Researcher: How does a binder cover exposed phenylalanines while also satisfying the asparagines and backbone groups beside them? That is the problem at this site on a DUF6669 family protein from Eubacteriales.

The target sequence: MRKIQAFNGTVNRGFQGNVTYRFQIPSGCRALSIQLTYTKEYPVTITDPDHFRAAYEAYKGRPVSENELKKVLESMKTEIQLALFIGSKFAGNVHIPGTIKELYISEHTSSRGCLPFYPLEGMGKVIVNVFQCVENETFYQLEIKGDYEDVEKN

The starting 80-residue minibinder: MTEKELDKLFDKIMKDAIKLAKKLKKKGEELTSKEMDKIQEKYYKNLTNKEYVYVEKLWWEAIDAAGGIYTVEQLIMSMV

Here is the predicted structure of the unmutated complex.
């Protein structure tokens, strides 16, 4: 797999939305691999649960139970997922936990959330879906690789 | 499941999401991805990969048709 293109971005606390990236699929491409990685899955201030409890209780205006606190901490993570379109057709997506997302597609096989796709040509489009972002200066990298050979002319 | 049955399943998910979105809008609250996951989970739990991809295509085509900048949660809230 050879690098086609990479993108970098930064999202801040409270962002919800999608960012779209376009790339040219190389001639003769047989497979695509798309990897998204990001930093700061949880707020940097969440290192002390007692500190977080005090802030959350102030926000709610009431005491909170241990069970409610545990649930809100679990829900307070940055979640970024992705989808791929090829030539305006949906090719697949990935919805998994963690800060590393990988999408693979070829004519014969694919990762879960995709189907095999042919031909791999034209304009590729990646939608980076930010469900929520819980910490400022959360950096992400989108890396697009393909299986193709250079066509030499002259 | 057939594509016709999956279309109906998508419609049920959308109806559930719109119903929740109306309640949230009256409270001045946002539709979260966790709430959407809960709605979707009960419909998705026995789908094959092919069936799952078909339903996800319907969501992502809606996102793309709206310019690709809004989440599904934002699109649903705009409908109410």
């Amino acid at each position: 797999m050879r690098k086609i293109q990479a993108f970098n971005g930064t999202v801040n606390r409270g962002f919800q939305g999608n960012v779209t990236y376009r790339f040219q699929i190389p001639s003769g491409c047989r497979a695509l691999s798309i990897q998204l990685t990001y930093t700061k899955e949880y707020p940097v201030t969440i290192t002390d649960p007692d500190h977080f409890r005090a802030a959350y209780e102030a926000y709610k205006g009431r005491p909170v139970s241990e069970n409610e606190l545990k649930k809100v901490l679990e829900s307070m993570k940055t979640e970024i997922q992705l989808a791929l379109f090829i030539g305006s057709k949906f090719a697949g997506n990935v919805h998994i936990p963690g800060t590393i997302k990988e999408l693979y597609i070829s004519e014969h096989t694919s990762s879960r959330g995709c189907l095999p796709f042919y031909p791999l040509e034209g304009m590729g489009k990646v939608i980076v879906n930010v469900f929520q972002c819980v910490e400022n200066e959360t950096f992400y990298q989108l890396e697009i690789k393909g299986d193709y050979e250079d066509v030499e002319k002259n | 499941m057939t594509e016709k049955e999956l279309d109906k399943l998508f419609d049920k998910i959308m109806k559930d999401a719109i119903k929740l979105a109306k309640k949230l809008k009256k409270k001045g609250e946002e539709l979260t991805s966790k709430e959407m996951d809960k709605i979707q989970e009960k419909y998705y739990k026995n789908l094959t990969n092919k069936e799952y991809v078909y339903v996800e295509k319907l969501w992502w085509e809606a996102i793309d048709a709206a310019g690709g900048i809004y989440t599904v949660e934002q699109l649903i809230m705009s409908m109410v």

Modeller: Every structure and binding outcome here is computed, and none is measured. The binder's third helix lies across the target's strands and a neighbouring loop, with binder Trp60 among target Phe85, Phe90 and Ile127. The binder loop after that helix hydrogen-bonds to target Asn18.

Researcher: In helix 3, binder Asn49 touches target Arg112 and bonds to the backbone of Gly113 and Cys114, while binder Ile63 grazes target Asn18 and Ile127. Would Asn49→Gln with Ile63→Leu mature affinity?

Modeller: No, predicted affinity erodes. Gln49 bonds to target Ser110, Ser111, Arg112 and Cys114, and Leu63 has no stable contact. The longer amide may fit this loop less well, though either edit could be responsible.

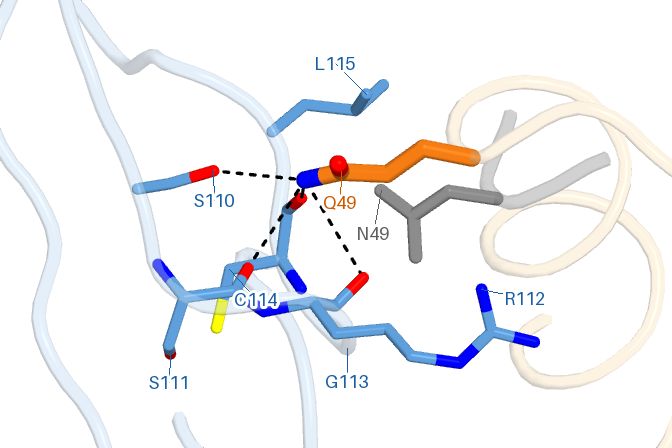
Asn49→Gln beside target Ser110 through Leu115, with the old side chain gray, the new one orange and target residues blue. These views use one predicted model apiece and draw its polar contacts as dashes; the text goes by what most predictions agree on, which may be fewer bonds.

Researcher: Further along that helix, Val53 rests on target Phe90 and Gly113 through Leu115, and binder Lys57 also meets Phe90. Do Val53→Ile and Lys57→His cost us anything?

Modeller: Yes, much of the predicted binding is lost. Both residues keep their partners, but binder Trp60 loses target Asn93. The altered shapes may shift how the helix sits.

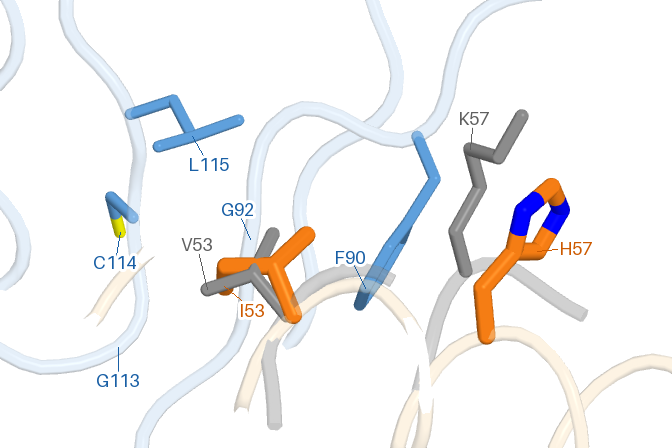
Val53→Ile and Lys57→His with target Phe90 and Gly113 through Leu115.

Researcher: Binder loop residue Leu47 has no stable contact, while Asp64 in helix 3 touches target Phe85 and forms a salt bridge with Lys125. Would Leu47→Gln with Asp64→Arg bind more weakly or more strongly?

Modeller: More weakly, the prediction says. Gln47 grazes target Arg112. Arg64 keeps Phe85 and bonds to the target's Ser88 backbone, but puts a positive charge beside Lys125, probably turning attraction into repulsion.

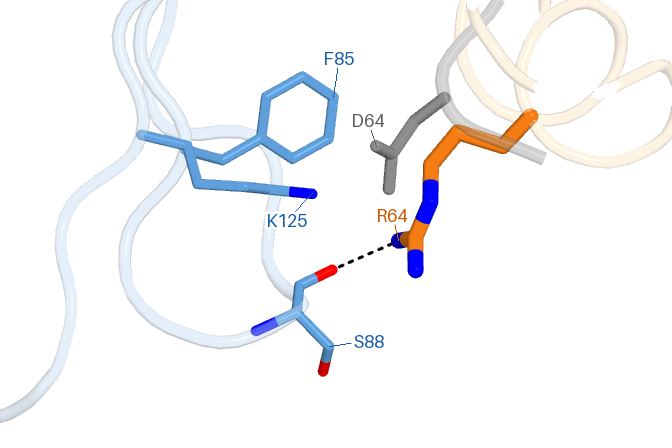
Asp64→Arg with target Phe85, Ser88 and Lys125.

Researcher: Binder loop residue Gly68 skims target Asn18 through Thr20 and Ile127. Is Gly68→Arg, with Asn49→Gly at the target's Gly113 loop, an improvement or a regression?

Modeller: A predicted regression. Neither new residue holds a contact, and the binder shifts, bringing its Glu29 near target Glu68. Losing the Asn49 hydrogen bonds may help it slide.

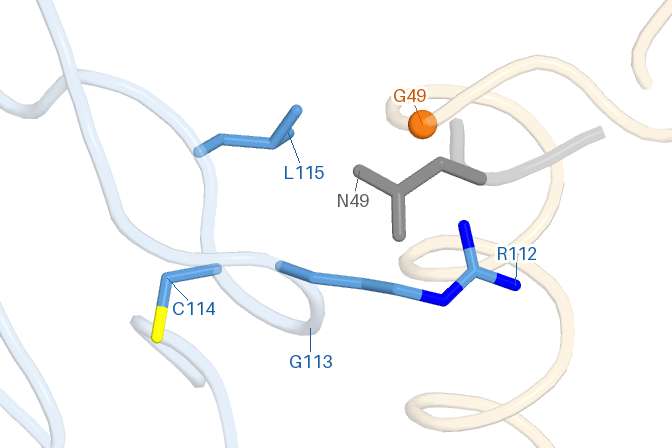
Asn49→Gly beside target Arg112 through Leu115.

Researcher: In the binder's loops, Glu30 has no lasting contact and Tyr70 bonds through its backbone to target Asn18. Do Glu30→Lys and Tyr70→Leu reduce the hold?

Modeller: No, the modelled hold becomes firmer, and this candidate replaces the starting design as the current lead. Lys30 still has no partner, Leu70 keeps the backbone bond, and binder Trp60 loses its bond to target Asn93. The contacts don't explain the gain.

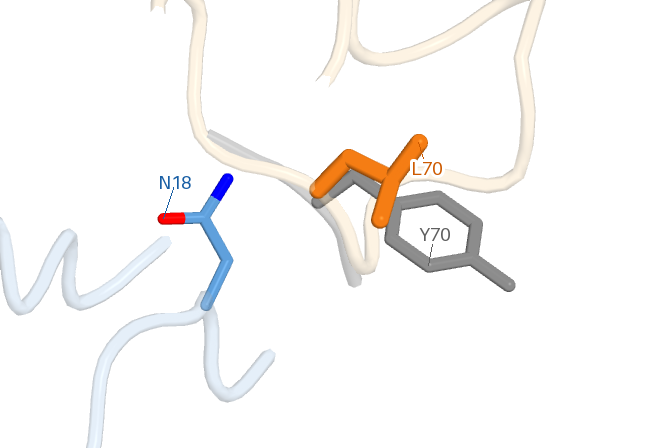
Tyr70→Leu beside target Asn18.

Researcher: Lys50 in helix 3 lies against target Leu115, and binder loop residue Thr71 against target Gln16 and Gly17. Is binding better after Lys50→Met and Thr71→Tyr, or not?

Modeller: It is predicted to be far worse. Met50 keeps Leu115, but Tyr71 moves to target Gln81, Asn129 and Phe131, and binder Ile69 loses its backbone bond to target Asn18. The large ring may pull the loop out of register.

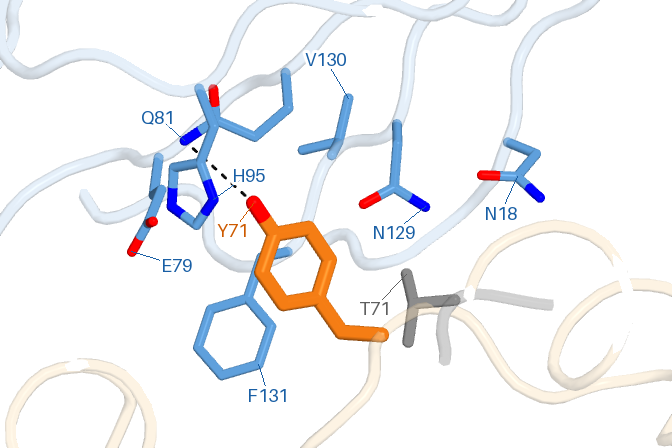
Thr71→Tyr with target Asn18, Gln81, Asn129 and Phe131.

Researcher: Asp37 in binder helix 2 sits near the like charge of target Glu79, and binder Ile63 brushes target Asn18. Would Asp37→Ser with Ile63→His count as affinity maturation?

Modeller: No, computed affinity falls. Ser37 removes the charge pairing and His63 bonds to Asn18, but binder Glu56 and Trp60 stop packing against target Asn93. That loss may outweigh the apparent benefits.

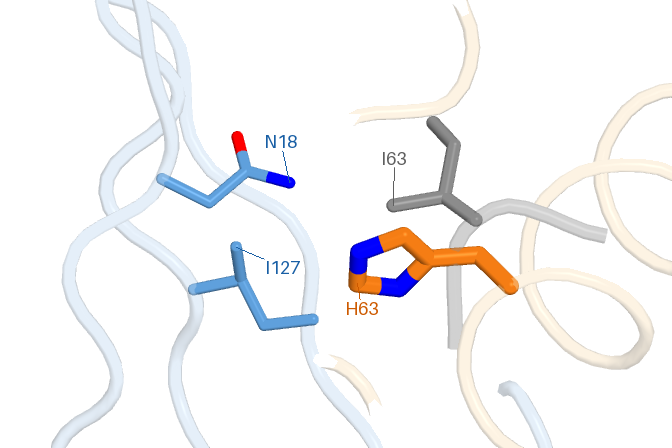
Ile63→His with target Asn18 and Ile127.

Researcher: In the current lead, Tyr52 in helix 3 bonds to target Asn93 and covers Gly113. Is there a cost to Tyr52→Ser with Lys57→Ile, over target Phe90?

Modeller: Yes, a large predicted loss. Ile57 still meets Phe90, but Ser52 makes no stable contact, probably because it is too short to reach.

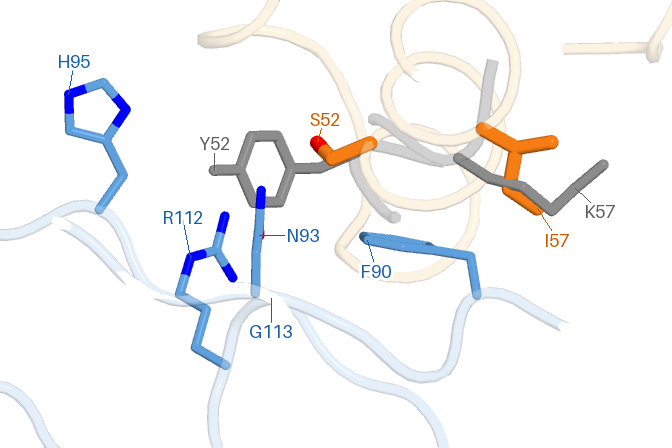
Tyr52→Ser and Lys57→Ile with target Phe90, Asn93 and Gly113.

Researcher: Binder Lys50 touches target Leu115, and binder Leu70 has its backbone bond to target Asn18. Would Lys50→Glu with Leu70→Val be weaker or stronger than the current lead?

Modeller: Much weaker, by prediction. Glu50 keeps Leu115 and Val70 lies against target Gln16 through Asn18, but binder positions 69 and 70 both lose their backbone bonds. Valine's branching near the backbone may distort the loop, and the charge reversal could also contribute.

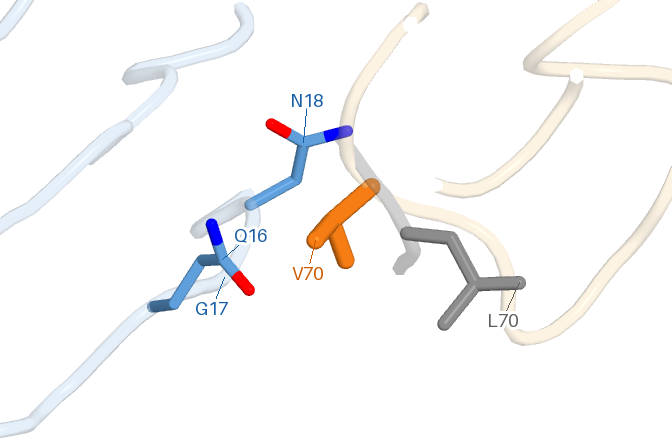
Leu70→Val with target Gln16, Gly17 and Asn18.

Researcher: Binder Asn49 still bonds to the backbone of target Gly113 and Cys114. Is Asn49→Phe alone an improvement or a regression?

Modeller: A large regression in modelled binding. Phe49 touches target Arg112 and Gly113, but its ring cannot make those bonds, and binder Lys50, Tyr52 and Val53 each lose a contact. With glutamine and glycine also faring worse, both the amide and its reach seem to matter.

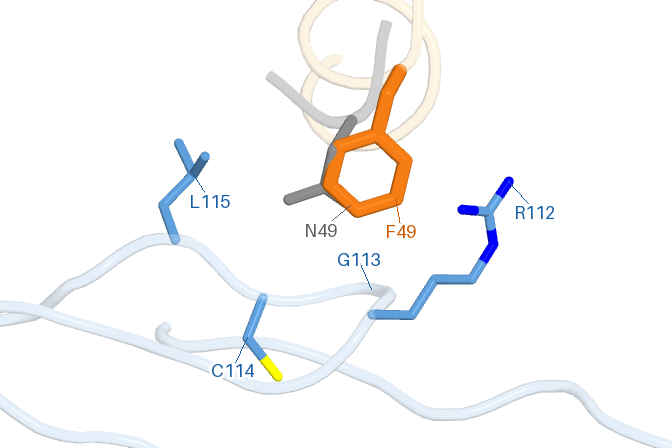
Asn49→Phe beside target Arg112 through Leu115.

Researcher: Does Tyr52→Met, where the ring spans target Asn93 and Gly113, loosen the hold?

Modeller: Yes, the predicted hold is reduced. Met52 only grazes Gly113 and makes no bond to Asn93. A flexible hydrophobic chain seems a poor substitute for the ring and its hydroxyl.

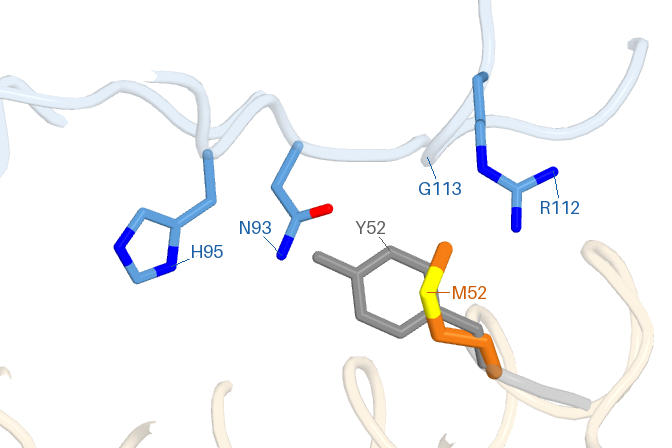
Tyr52→Met with target Asn93, His95, Arg112 and Gly113.

Researcher: Glu56 in helix 3 rests on target Phe90 and Asn93, and binder loop residue Ile69 pairs backbones with target Asn18. Is binding better after Glu56→Gln and Ile69→Thr?

Modeller: Better, yes, as computed, and both edits join the current lead. Thr69 keeps the backbone bond and Gln56 keeps its packing, while Gln56 and binder Trp60 both gain bonds to Asn93. A neutral amide may suit the edge of Phe90 better than a charge does, but neither edit is isolated.

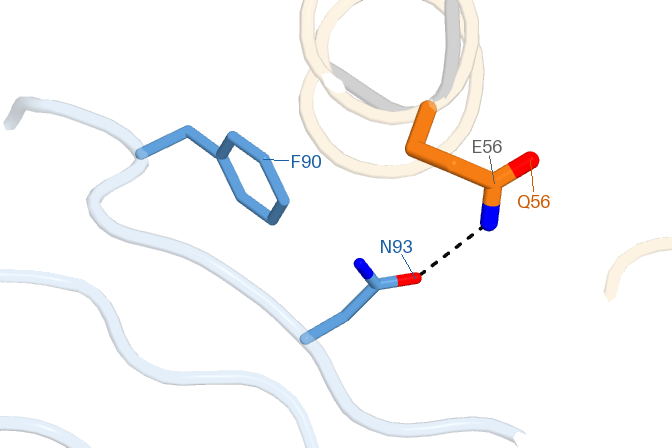
Glu56→Gln with target Phe90 and Asn93.

Researcher: Binder Tyr52 now just rests on target Gly113, and Glu61 in the same helix skims target Phe85. Would Tyr52→Met with Glu61→Gln mature affinity?

Modeller: No, affinity is expected to erode. Neither new residue keeps a contact, and binder Gln56 and Trp60 lose packing on target Asn93. Tyrosine may support that neighbourhood even without its own hydrogen bond.

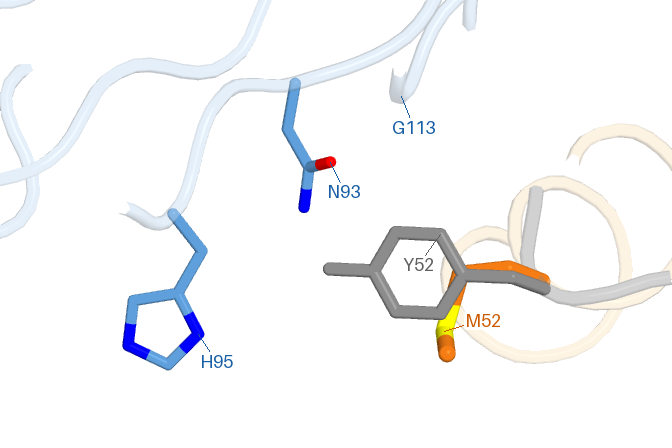
Tyr52→Met with target Asn93, His95 and Gly113.

Researcher: Binder Gln56 bonds to target Asn93 and, like binder Lys57, touches target Phe90. Do Gln56→Tyr and Lys57→His cost any binding?

Modeller: Yes, a great deal in the prediction. Both still meet Phe90, and Tyr56 reaches target His95, but binder positions 56 and 60 lose their bonds to Asn93. The salt bridge to target Lys125 also goes. Two added rings may crowd this face.

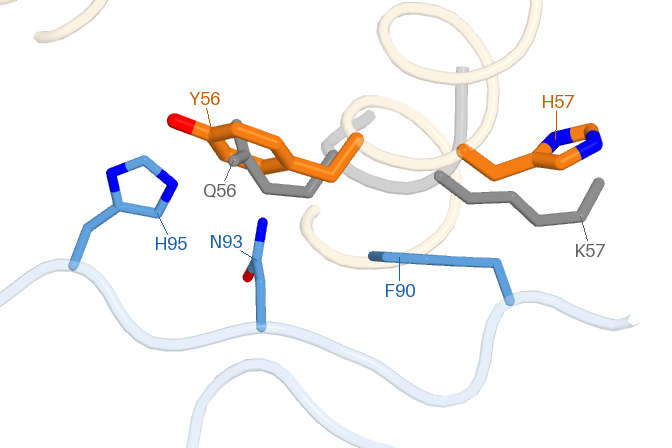
Gln56→Tyr and Lys57→His with target Phe90, Asn93 and His95.

Researcher: Binder Trp60 sits among target Ala83, Phe85, Phe90, Asn93, Ile127 and Asn129, bonding to Asn93. Would Trp60→Tyr bind more weakly or more strongly?

Modeller: More strongly, by prediction, so it enters the current lead. Tyr60 keeps those neighbours and bonds to Asn129, while binder Tyr52 regains its bond to Asn93. The smaller ring probably covers the same patch while letting each asparagine find a partner.

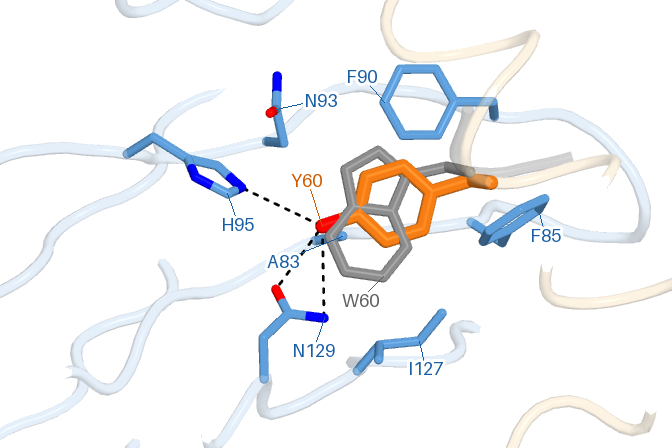
Trp60→Tyr with target Phe85, Phe90, Asn93, Ile127 and Asn129.

Researcher: Binder Lys57 lies on target Phe90, and binder Gly68 brushes target Asn18. Is Lys57→Tyr with Gly68→Ala an improvement or a regression?

Modeller: A large predicted regression. Tyr57 keeps Phe90 and Ala68 has no stable contact. Binder Tyr60 loses packing on target Asn93 and Asn129, and the salt bridge to target Lys125 breaks. Extra bulk at either position may unseat the helix.

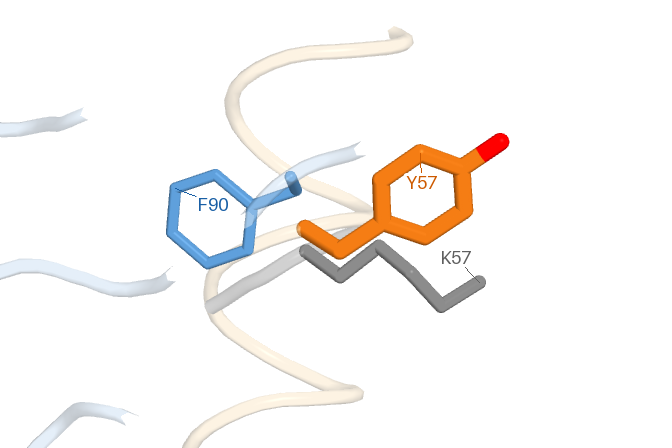
Lys57→Tyr beside target Phe90.

Researcher: Which candidate is best overall?

Modeller: The one carrying Glu30→Lys, Glu56→Gln, Trp60→Tyr, Ile69→Thr and Tyr70→Leu. It is predicted to bind far better than the start, with a confidently modelled interface.

Its sequence: MTEKELDKLFDKIMKDAIKLAKKLKKKGEKLTSKEMDKIQEKYYKNLTNKEYVYVQKLWYEAIDAAGGTLTVEQLIMSMV

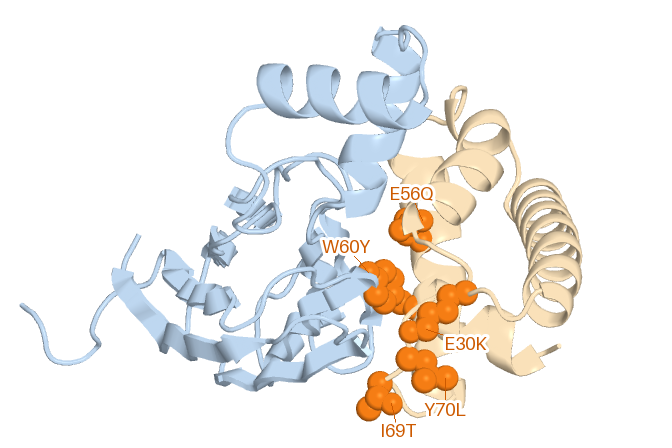
The final complex, with the target pale blue, the binder pale orange and side chains that differ from the start as orange spheres.

Researcher: What does this target want from a binder?

Modeller: The predictions favor a helix that combines packing with well-placed polar groups. Binder position 49 suits asparagine, whose short amide meets the backbone of target Gly113 and Cys114. Position 52 suits tyrosine, reaching target Asn93, and position 60 suits tyrosine over tryptophan, covering the hydrophobic patch and bonding to target Asn129. Single edits support these choices.

Paired edits suggest, less firmly, keeping binder Lys50, Val53, Gln56 and Lys57 along target Leu115 and Phe90, and an acid at binder position 64 facing target Lys125. They also favor a binder loop with Gly68, Leu70 and a small Thr71 that preserves the backbone bonds to target Asn18. The predictions argue against rings at binder positions 49, 56, 57 and 71, a positive charge at 64, and new contacts gained at the expense of packing around target Asn93.